# Mutating a minibinder against a DUF952 protein

The target is a DUF952 domain-containing protein from Hyphomicrobiales.

Target sequence: MRILYKILAADQWDAAQAVGLFTGSAVDVADGFIHLSTAGQMRETAARHFAGQDGLVLVGFREEDLPNLRWEPSRGGDLFPHVYGAIDTALAVSVDPLPLEGGAHRFPRGAA

Starting binder: SLSPAERKQAREKREVEAQIVLLEKAKKKAKRLIAEGKGTPATKEILGYILAFLKYLRKKRKTFP

Co-folded model of the target and the binder:
Amino acid sequence: MRILYKILAADQWDAAQAVGLFTGSAVDVADGFIHLSTAGQMRETAARHFAGQDGLVLVGFREEDLPNLRWEPSRGGDLFPHVYGAIDTALAVSVDPLPLEGGAHRFPRGAA
Amino acid sequence: SLSPAERKQAREKREVEAQIVLLEKAKKKAKRLIAEGKGTPATKEILGYILAFLKYLRKKRKTFP
Repeated sequence: MRILYKILAADQWDAAQAVGLFTGSAVDVADGFIHLSTAGQMRETAARHFAGQDGLVLVGFREEDLPNLRWEPSRGGDLFPHVYGAIDTALAVSVDPLPLEGGAHRFPRGAA
Repeated sequence: SLSPAERKQAREKREVEAQIVLLEKAKKKAKRLIAEGKGTPATKEILGYILAFLKYLRKKRKTFP
């Protein structure tokens, strides 16, 4: 069982939960799929795209629960998980704060 | 029986239809929250994305046999 992760603003996740559906961040909507990260990718994702930002959460999903999942090359040629569709927020298995600590985000010690 | 290509197309159609159902349910919730004065700016952004996705998926649904 692998967990795939989304980093986003806490208020965006709260609004998605209230609606029951996560449709993607602005970048995801523009690209046409939801960008996720593996445990091994998530720290670089935070550093590249969320540097200096607070008010973030890390949301985990079980890979086998995600519909329309594709593994596609991205910058650097590594495969990244992309979901071509919206995600039922009830599928989240974890929601953790991702605080900014000493210039980098502190990731939870949970299993990945 | 269906060919591999026809099976793929049938699966894609079912996935699109399932997504439309989820989006229509979420649209109703988002509009209710806004009407009740419980919507945030994020709620309104999500509704906009839902409406755009529905428009796209409804058009895509018409392309399946």

Every structure and every change in binding described here is a computed prediction, and none has been measured.

## 1. A35K

The A35K mutant ranks about level with the starting design, which stays the best design so far. Position 35, on the binder's first helix, makes no lasting contact with the target as either alanine or lysine, so the added charge has no obvious partner.

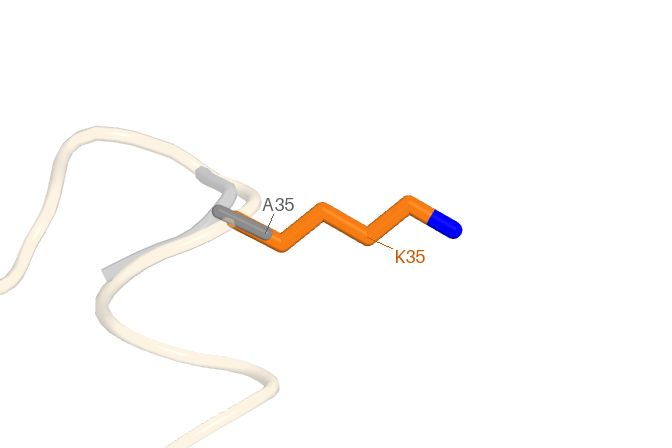
A35K, with the old side chain in gray and the new one in orange; target residues, blue in these close-ups, are too distant to appear here. The close-ups each come from a single predicted structure, whose polar contacts are dashed; the description keeps to bonds found in a majority of the models.

## 2. Q19I

With Q19I, the modelled interaction gets much weaker. The original glutamine, on the first helix, rests against the target's loop residues G85 and A86 and hydrogen-bonds to the A86 backbone. Isoleucine only grazes target N68, Y84 and G85. Its branched hydrocarbon side chain cannot form that hydrogen bond, which probably explains part of the drop.

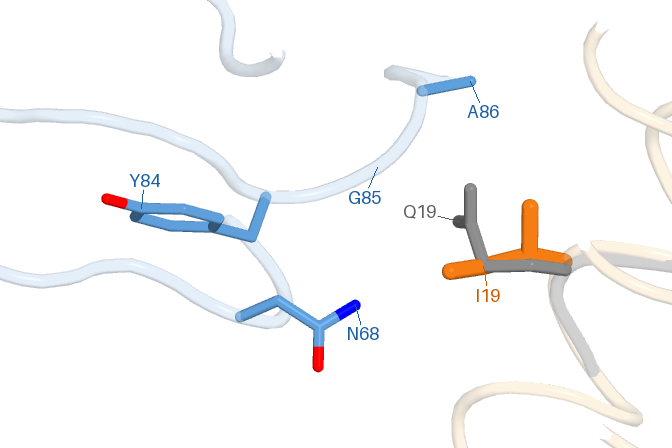
Q19I beside target residues N68, Y84, G85 and A86.

## 3. I46F

I46F scores below the starting design. Isoleucine, on the binder's second helix, sits against A15, A16 and V19 of a target helix. Phenylalanine keeps these neighbors and also reaches target F22 and T23. Elsewhere, binder A42 meets target D11, while binder E15 leaves target N68. The bulky ring may shift how the binder sits, but the contacts do not clearly explain the loss.

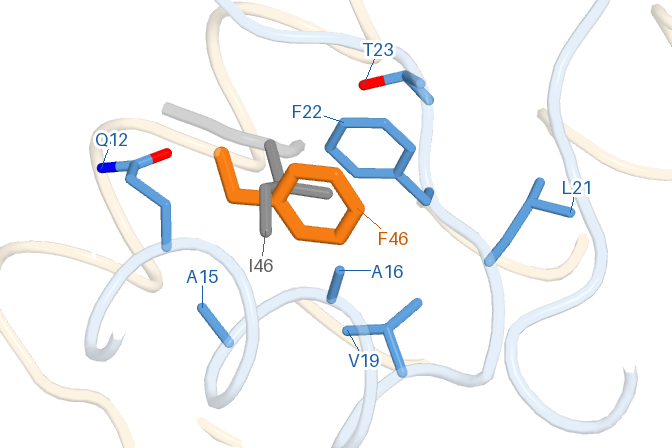
I46F among target residues including A15, A16, V19, F22 and T23.

## 4. Q19S

By the model, the Q19S mutant is less likely to bind than the starting design. Serine loses glutamine's hold on target G85 and A86, including the backbone hydrogen bond, and finds no stable replacement. Polarity alone seems insufficient here: the side chain also has to reach the loop.

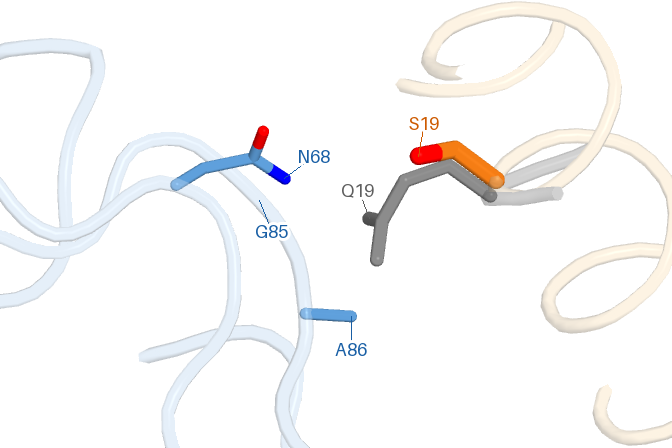
Q19S with target residues N68, G85 and A86.

## 5. A18E

A18E leaves the prediction essentially unchanged, so the starting design stays in place. Although it is next to binder Q19 in sequence, position 18 has no consistent target contact before or after the mutation. Successive residues in a helix point about 100 degrees apart, so neighbors can have very different roles.

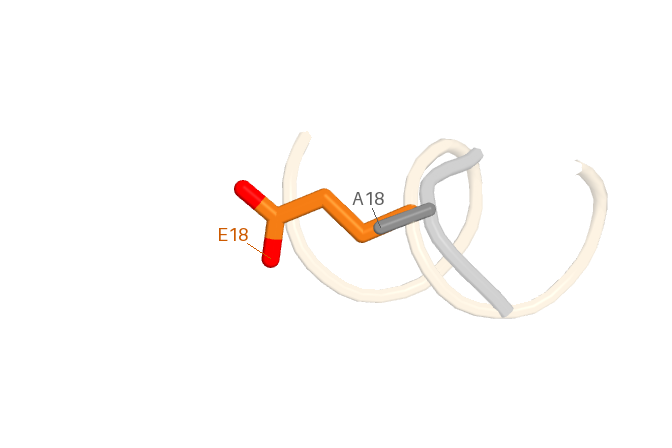
A18E, with no target residue near enough to be drawn.

## 6. Y49L

Y49L comes out ahead in the prediction and becomes the best design so far. Tyrosine, on the second helix, leans on target V29, whereas leucine meets both target A26 and V29. Contacts also appear between the binder's own A26 and target V19, and between binder A42 and target D11 and Q12. A compact aliphatic side chain plausibly fits this small hydrophobic patch better than a long aromatic one, letting the helices settle against the target.

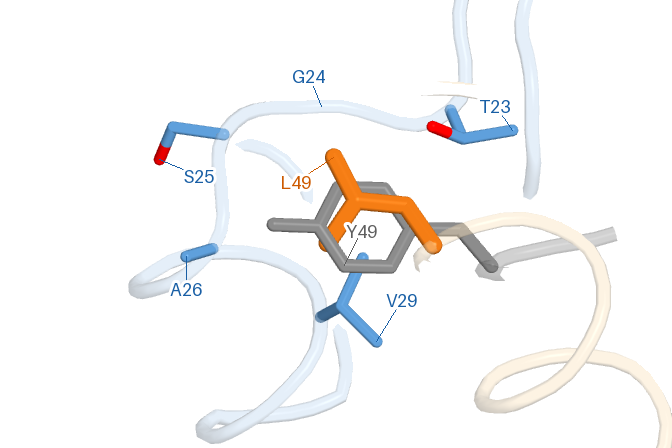
Y49L beside target residues T23, G24, S25, A26 and V29.

## 7. I46H

Adding I46H to the Y49L design makes the modelled interaction stronger, and both mutations are carried forward. In this background, isoleucine touches target A15 and A16. Histidine keeps those contacts, extends to target V19 and T23, and hydrogen-bonds to the backbone of target L21.

The surrounding interface adjusts too. Binder F53 gains target V29 and binder Y56 gains target G32, while binder L22, A26 and A42 lose their contacts with target L21, V19 and Q12, respectively. Phenylalanine also offered a ring at position 46 and ranked worse in the starting background, which suggests that histidine's smaller size and hydrogen bonding make the difference.

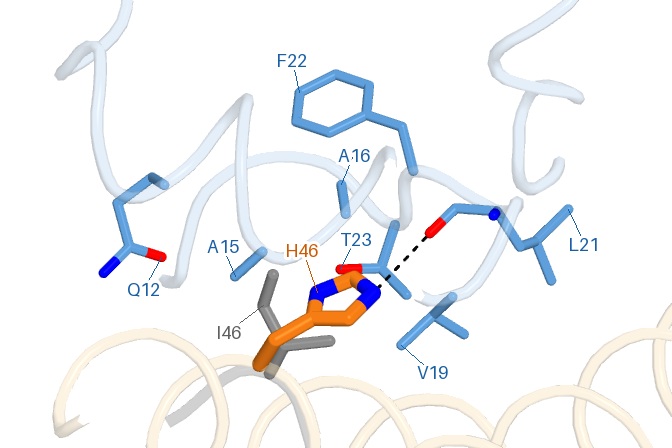
I46H among target residues including A15, A16, V19, L21 and T23.

## 8. A42G

The A42G mutant scores about the same as Y49L/I46H and is not kept. Alanine, on the second helix, lies against target D11, while glycine only brushes target A15. The alanine methyl group appears to contribute little, even though it is at the interface.

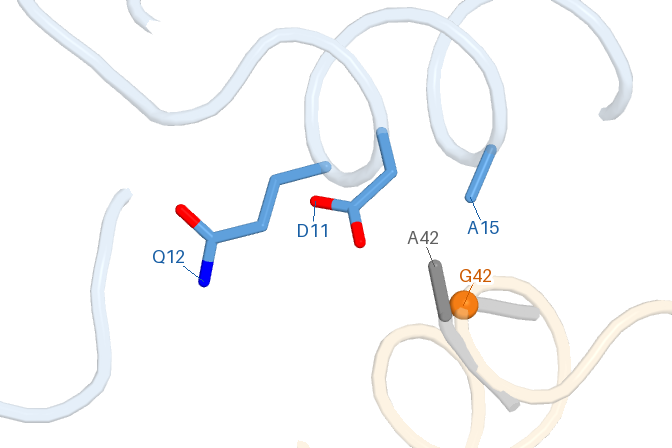
A42G near target residues D11, Q12 and A15.

## 9. L49S

L49S ranks worse than the best design so far. Leucine's contacts with target A26 and V29 give way to glancing ones with T23, G24 and V29. Binder H46 gains a hydrogen bond to target T23 but loses target V19, and binder F53 and Y56 come away from target V29 and G32, respectively. Small, polar serine probably leaves the hydrophobic patch poorly covered, with effects along the second helix.

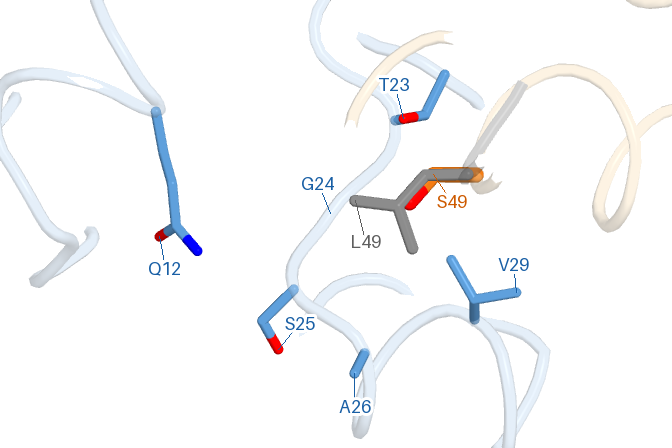
L49S with target residues including T23, G24, A26 and V29.

## 10. Q19N

Q19N scores above Y49L/I46H, making Q19N/I46H/Y49L the best design so far. Like glutamine, asparagine lies against target G85 and hydrogen-bonds to the backbone of target A86. The new contact is a helical turn away, where binder E15 forms a salt bridge with target R70.

Asparagine retains the amide that isoleucine and serine lack, on a side chain one carbon shorter than glutamine's. It may make the same bond with less flexibility to give up, though the contacts alone do not establish the reason for the gain.

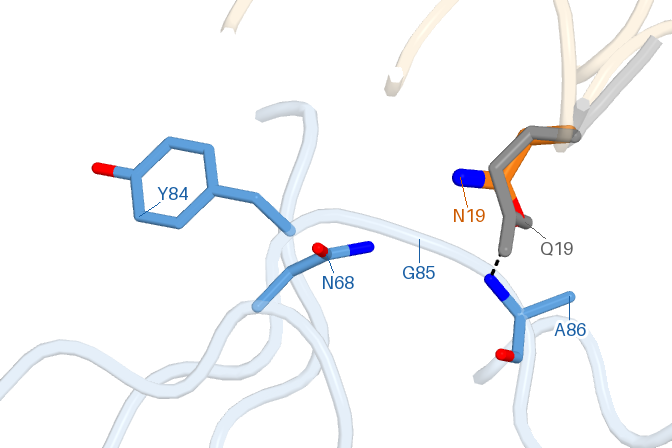
Q19N beside target residues N68, Y84, G85 and A86.

## 11. L22F

L22F makes no clear difference to the ranking, and leucine stays. In the best design so far, this first-helix residue only skims target L21. The larger phenylalanine makes fuller contact with it, but covering more of that residue brings no predicted benefit.

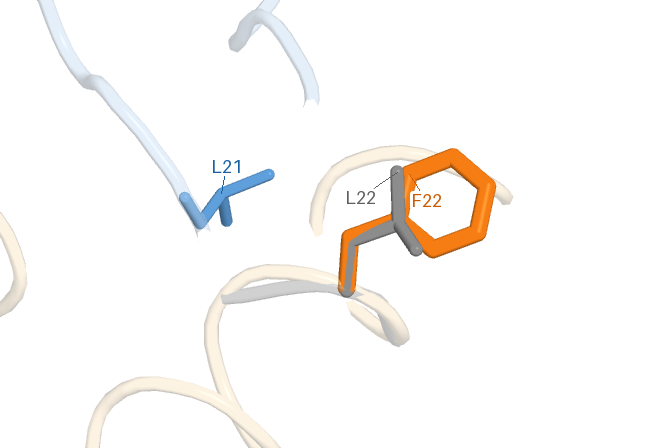
L22F next to target residue L21.

## 12. L33I

With L33I, the binder is about as likely to bind as before, by the model, so the mutation is left out. Leucine on the first helix touches target A18, and isoleucine touches both A18 and V19. These equally sized hydrophobic side chains seem interchangeable against this part of the target helix.

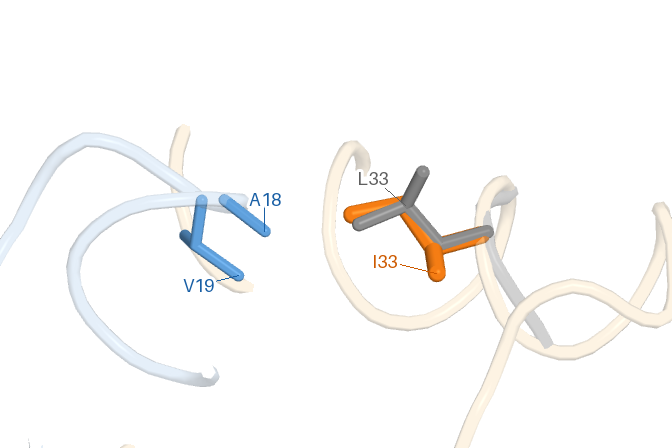
L33I beside target residues A18 and V19.

## 13. V21P

V21P comes out even with the best design so far and is not adopted. Neither residue at binder position 21 keeps up a contact with the target. Farther along the helix, binder E12 loses a salt bridge to target R70, and binder R11 moves against that arginine, bringing like charges together. Proline usually disrupts helices, so this neutral prediction is weak grounds for placing one here.

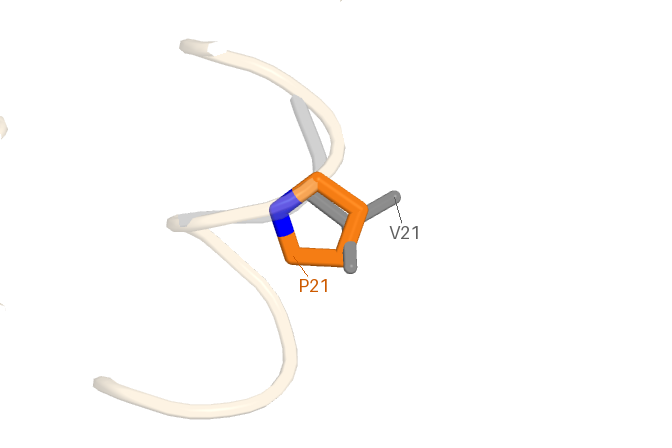
V21P, with no target residue close enough to show.

## 14. E15A

The modelled interaction holds roughly steady with E15A, and glutamate is retained. Binder E15 rests on target N68 and pairs with target R70, whereas alanine keeps only a faint contact with N68. The salt bridge therefore looks dispensable, which argues against it being the main reason Q19N ranks better.

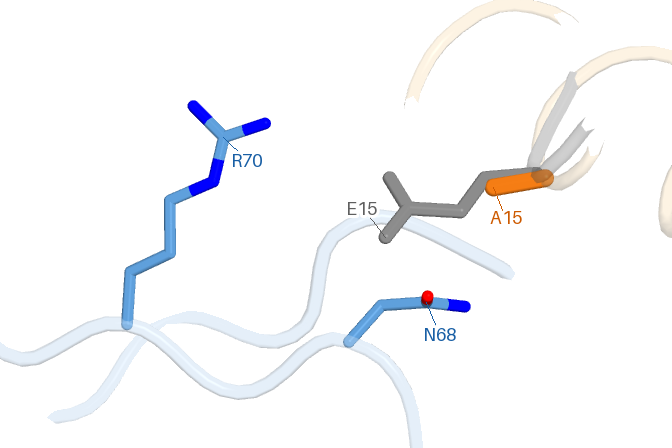
E15A near target residues N68 and R70.

## 15. L49A

L49A falls behind the best design so far in the prediction. Leucine sits against target A26, but alanine only grazes target T23 and V29. An added contact between binder H46 and target T23 does not make up the difference. Since nonpolar alanine and polar serine both rank below leucine, the shared problem is probably too little bulk to fill the space.

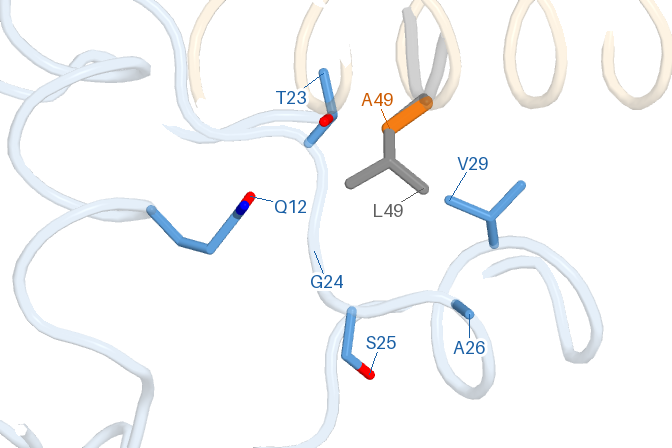
L49A with target residues including T23, A26 and V29.

## 16. T43M

T43M ranks alongside the best design so far, which remains unchanged. Threonine, on the second helix, hardly reaches target A15, while the longer methionine lies against both A15 and V19. As with L22F, extra hydrophobic contact does not translate into stronger predicted binding.

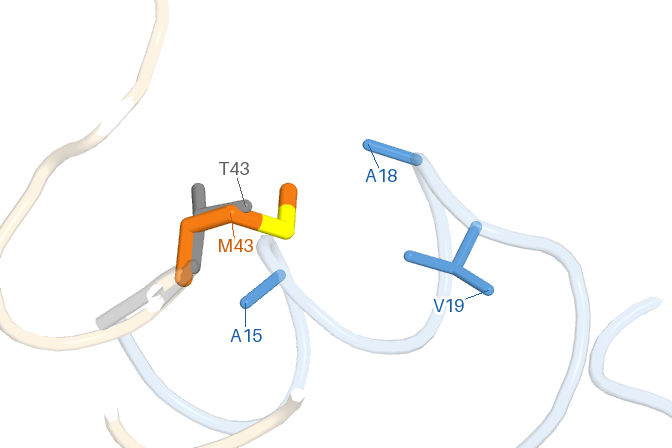
T43M beside target residues A15, A18 and V19.

## 17. A42G

A42G, now in the design that also carries Q19N, again scores about level and is not kept. Alanine's contact with target D11 is once more replaced by a slight touch on target A15. Agreement across both backgrounds supports a minor role for this side chain.

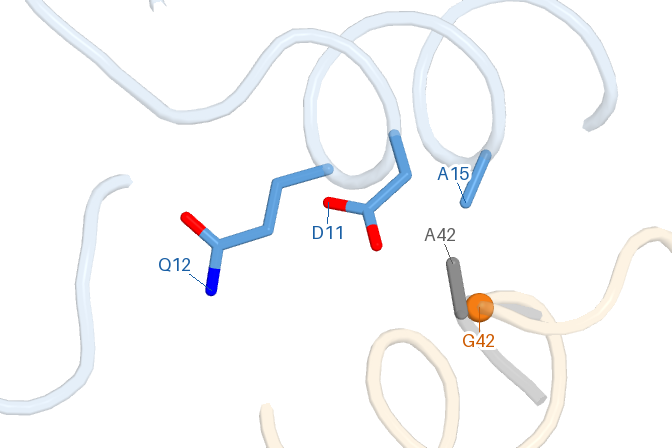
A42G with target residues D11, Q12 and A15.

## 18. H46K

The H46K mutant is far less likely to bind, by the model, than the best design so far. Histidine nestles against target A15, A16 and V19 and hydrogen-bonds to the backbone of target L21. With lysine, the predicted arrangement is too uncertain for any contacts to be read. One plausible explanation is that a flexible, positively charged side chain is costly to bury on this largely nonpolar surface and cannot reproduce the ring's fit.

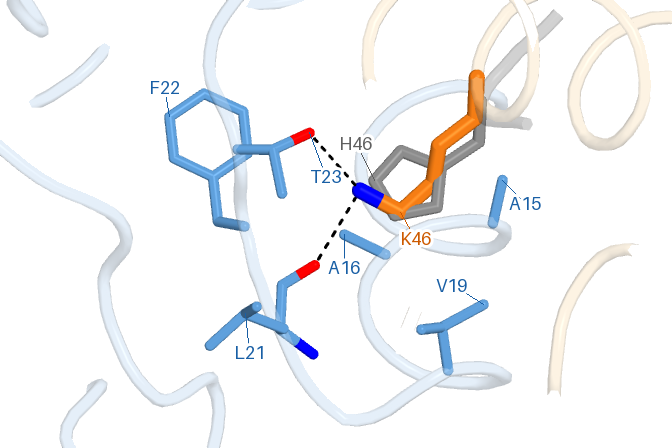
H46K with target residues A15, A16, V19, L21, F22 and T23.

## The best design overall

The top-ranked variant carries Q19N/I46H/Y49L. It ranks far better than the starting design, and its interface is predicted with confidence.

Final binder: SLSPAERKQAREKREVEANIVLLEKAKKKAKRLIAEGKGTPATKEHLGLILAFLKYLRKKRKTFP

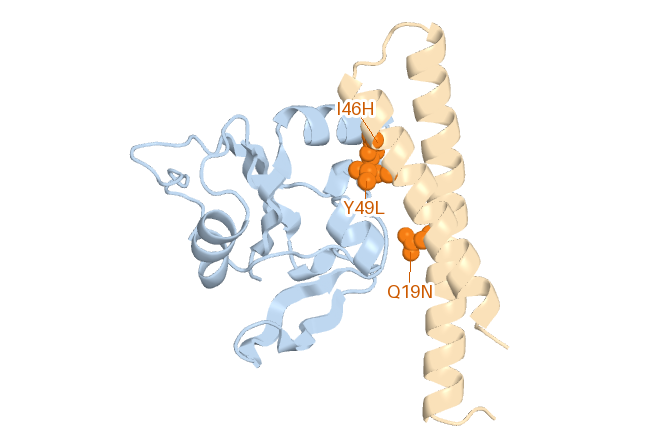
The whole final complex, with the target in pale blue, the binder in pale orange and the side chains that differ from the start as orange spheres.

## What this target wants from a binder

Among the positions varied, the predictions put the weight on binder residues 19, 46 and 49. At 19, they favor an amide that can hydrogen-bond to the backbone of target A86, with asparagine ahead of glutamine. At 46, they favor histidine, which covers target A15, A16 and V19 while bonding to the L21 backbone. At 49, they favor a medium-sized hydrophobic side chain, leucine, next to target A26.

The final model also places binder L23 and A26 against target L21, binder K29 against target V19, binder F53 against target T23, V29, G85 and A86, and binder Y56 against target G32. These positions are never varied, so their importance is untested. The ranking is largely indifferent to the mutations tried at binder positions 15, 18, 21, 22, 33, 35, 42 and 43, even when they add hydrophobic contact or remove a salt bridge.

The predictions disfavor serine and especially isoleucine at 19, phenylalanine and especially lysine at 46, and side chains as small as alanine or serine at 49. Overall, they favor a binder that matches side-chain size to the target's small hydrophobic patches and brings polar groups within reach of its loop backbone.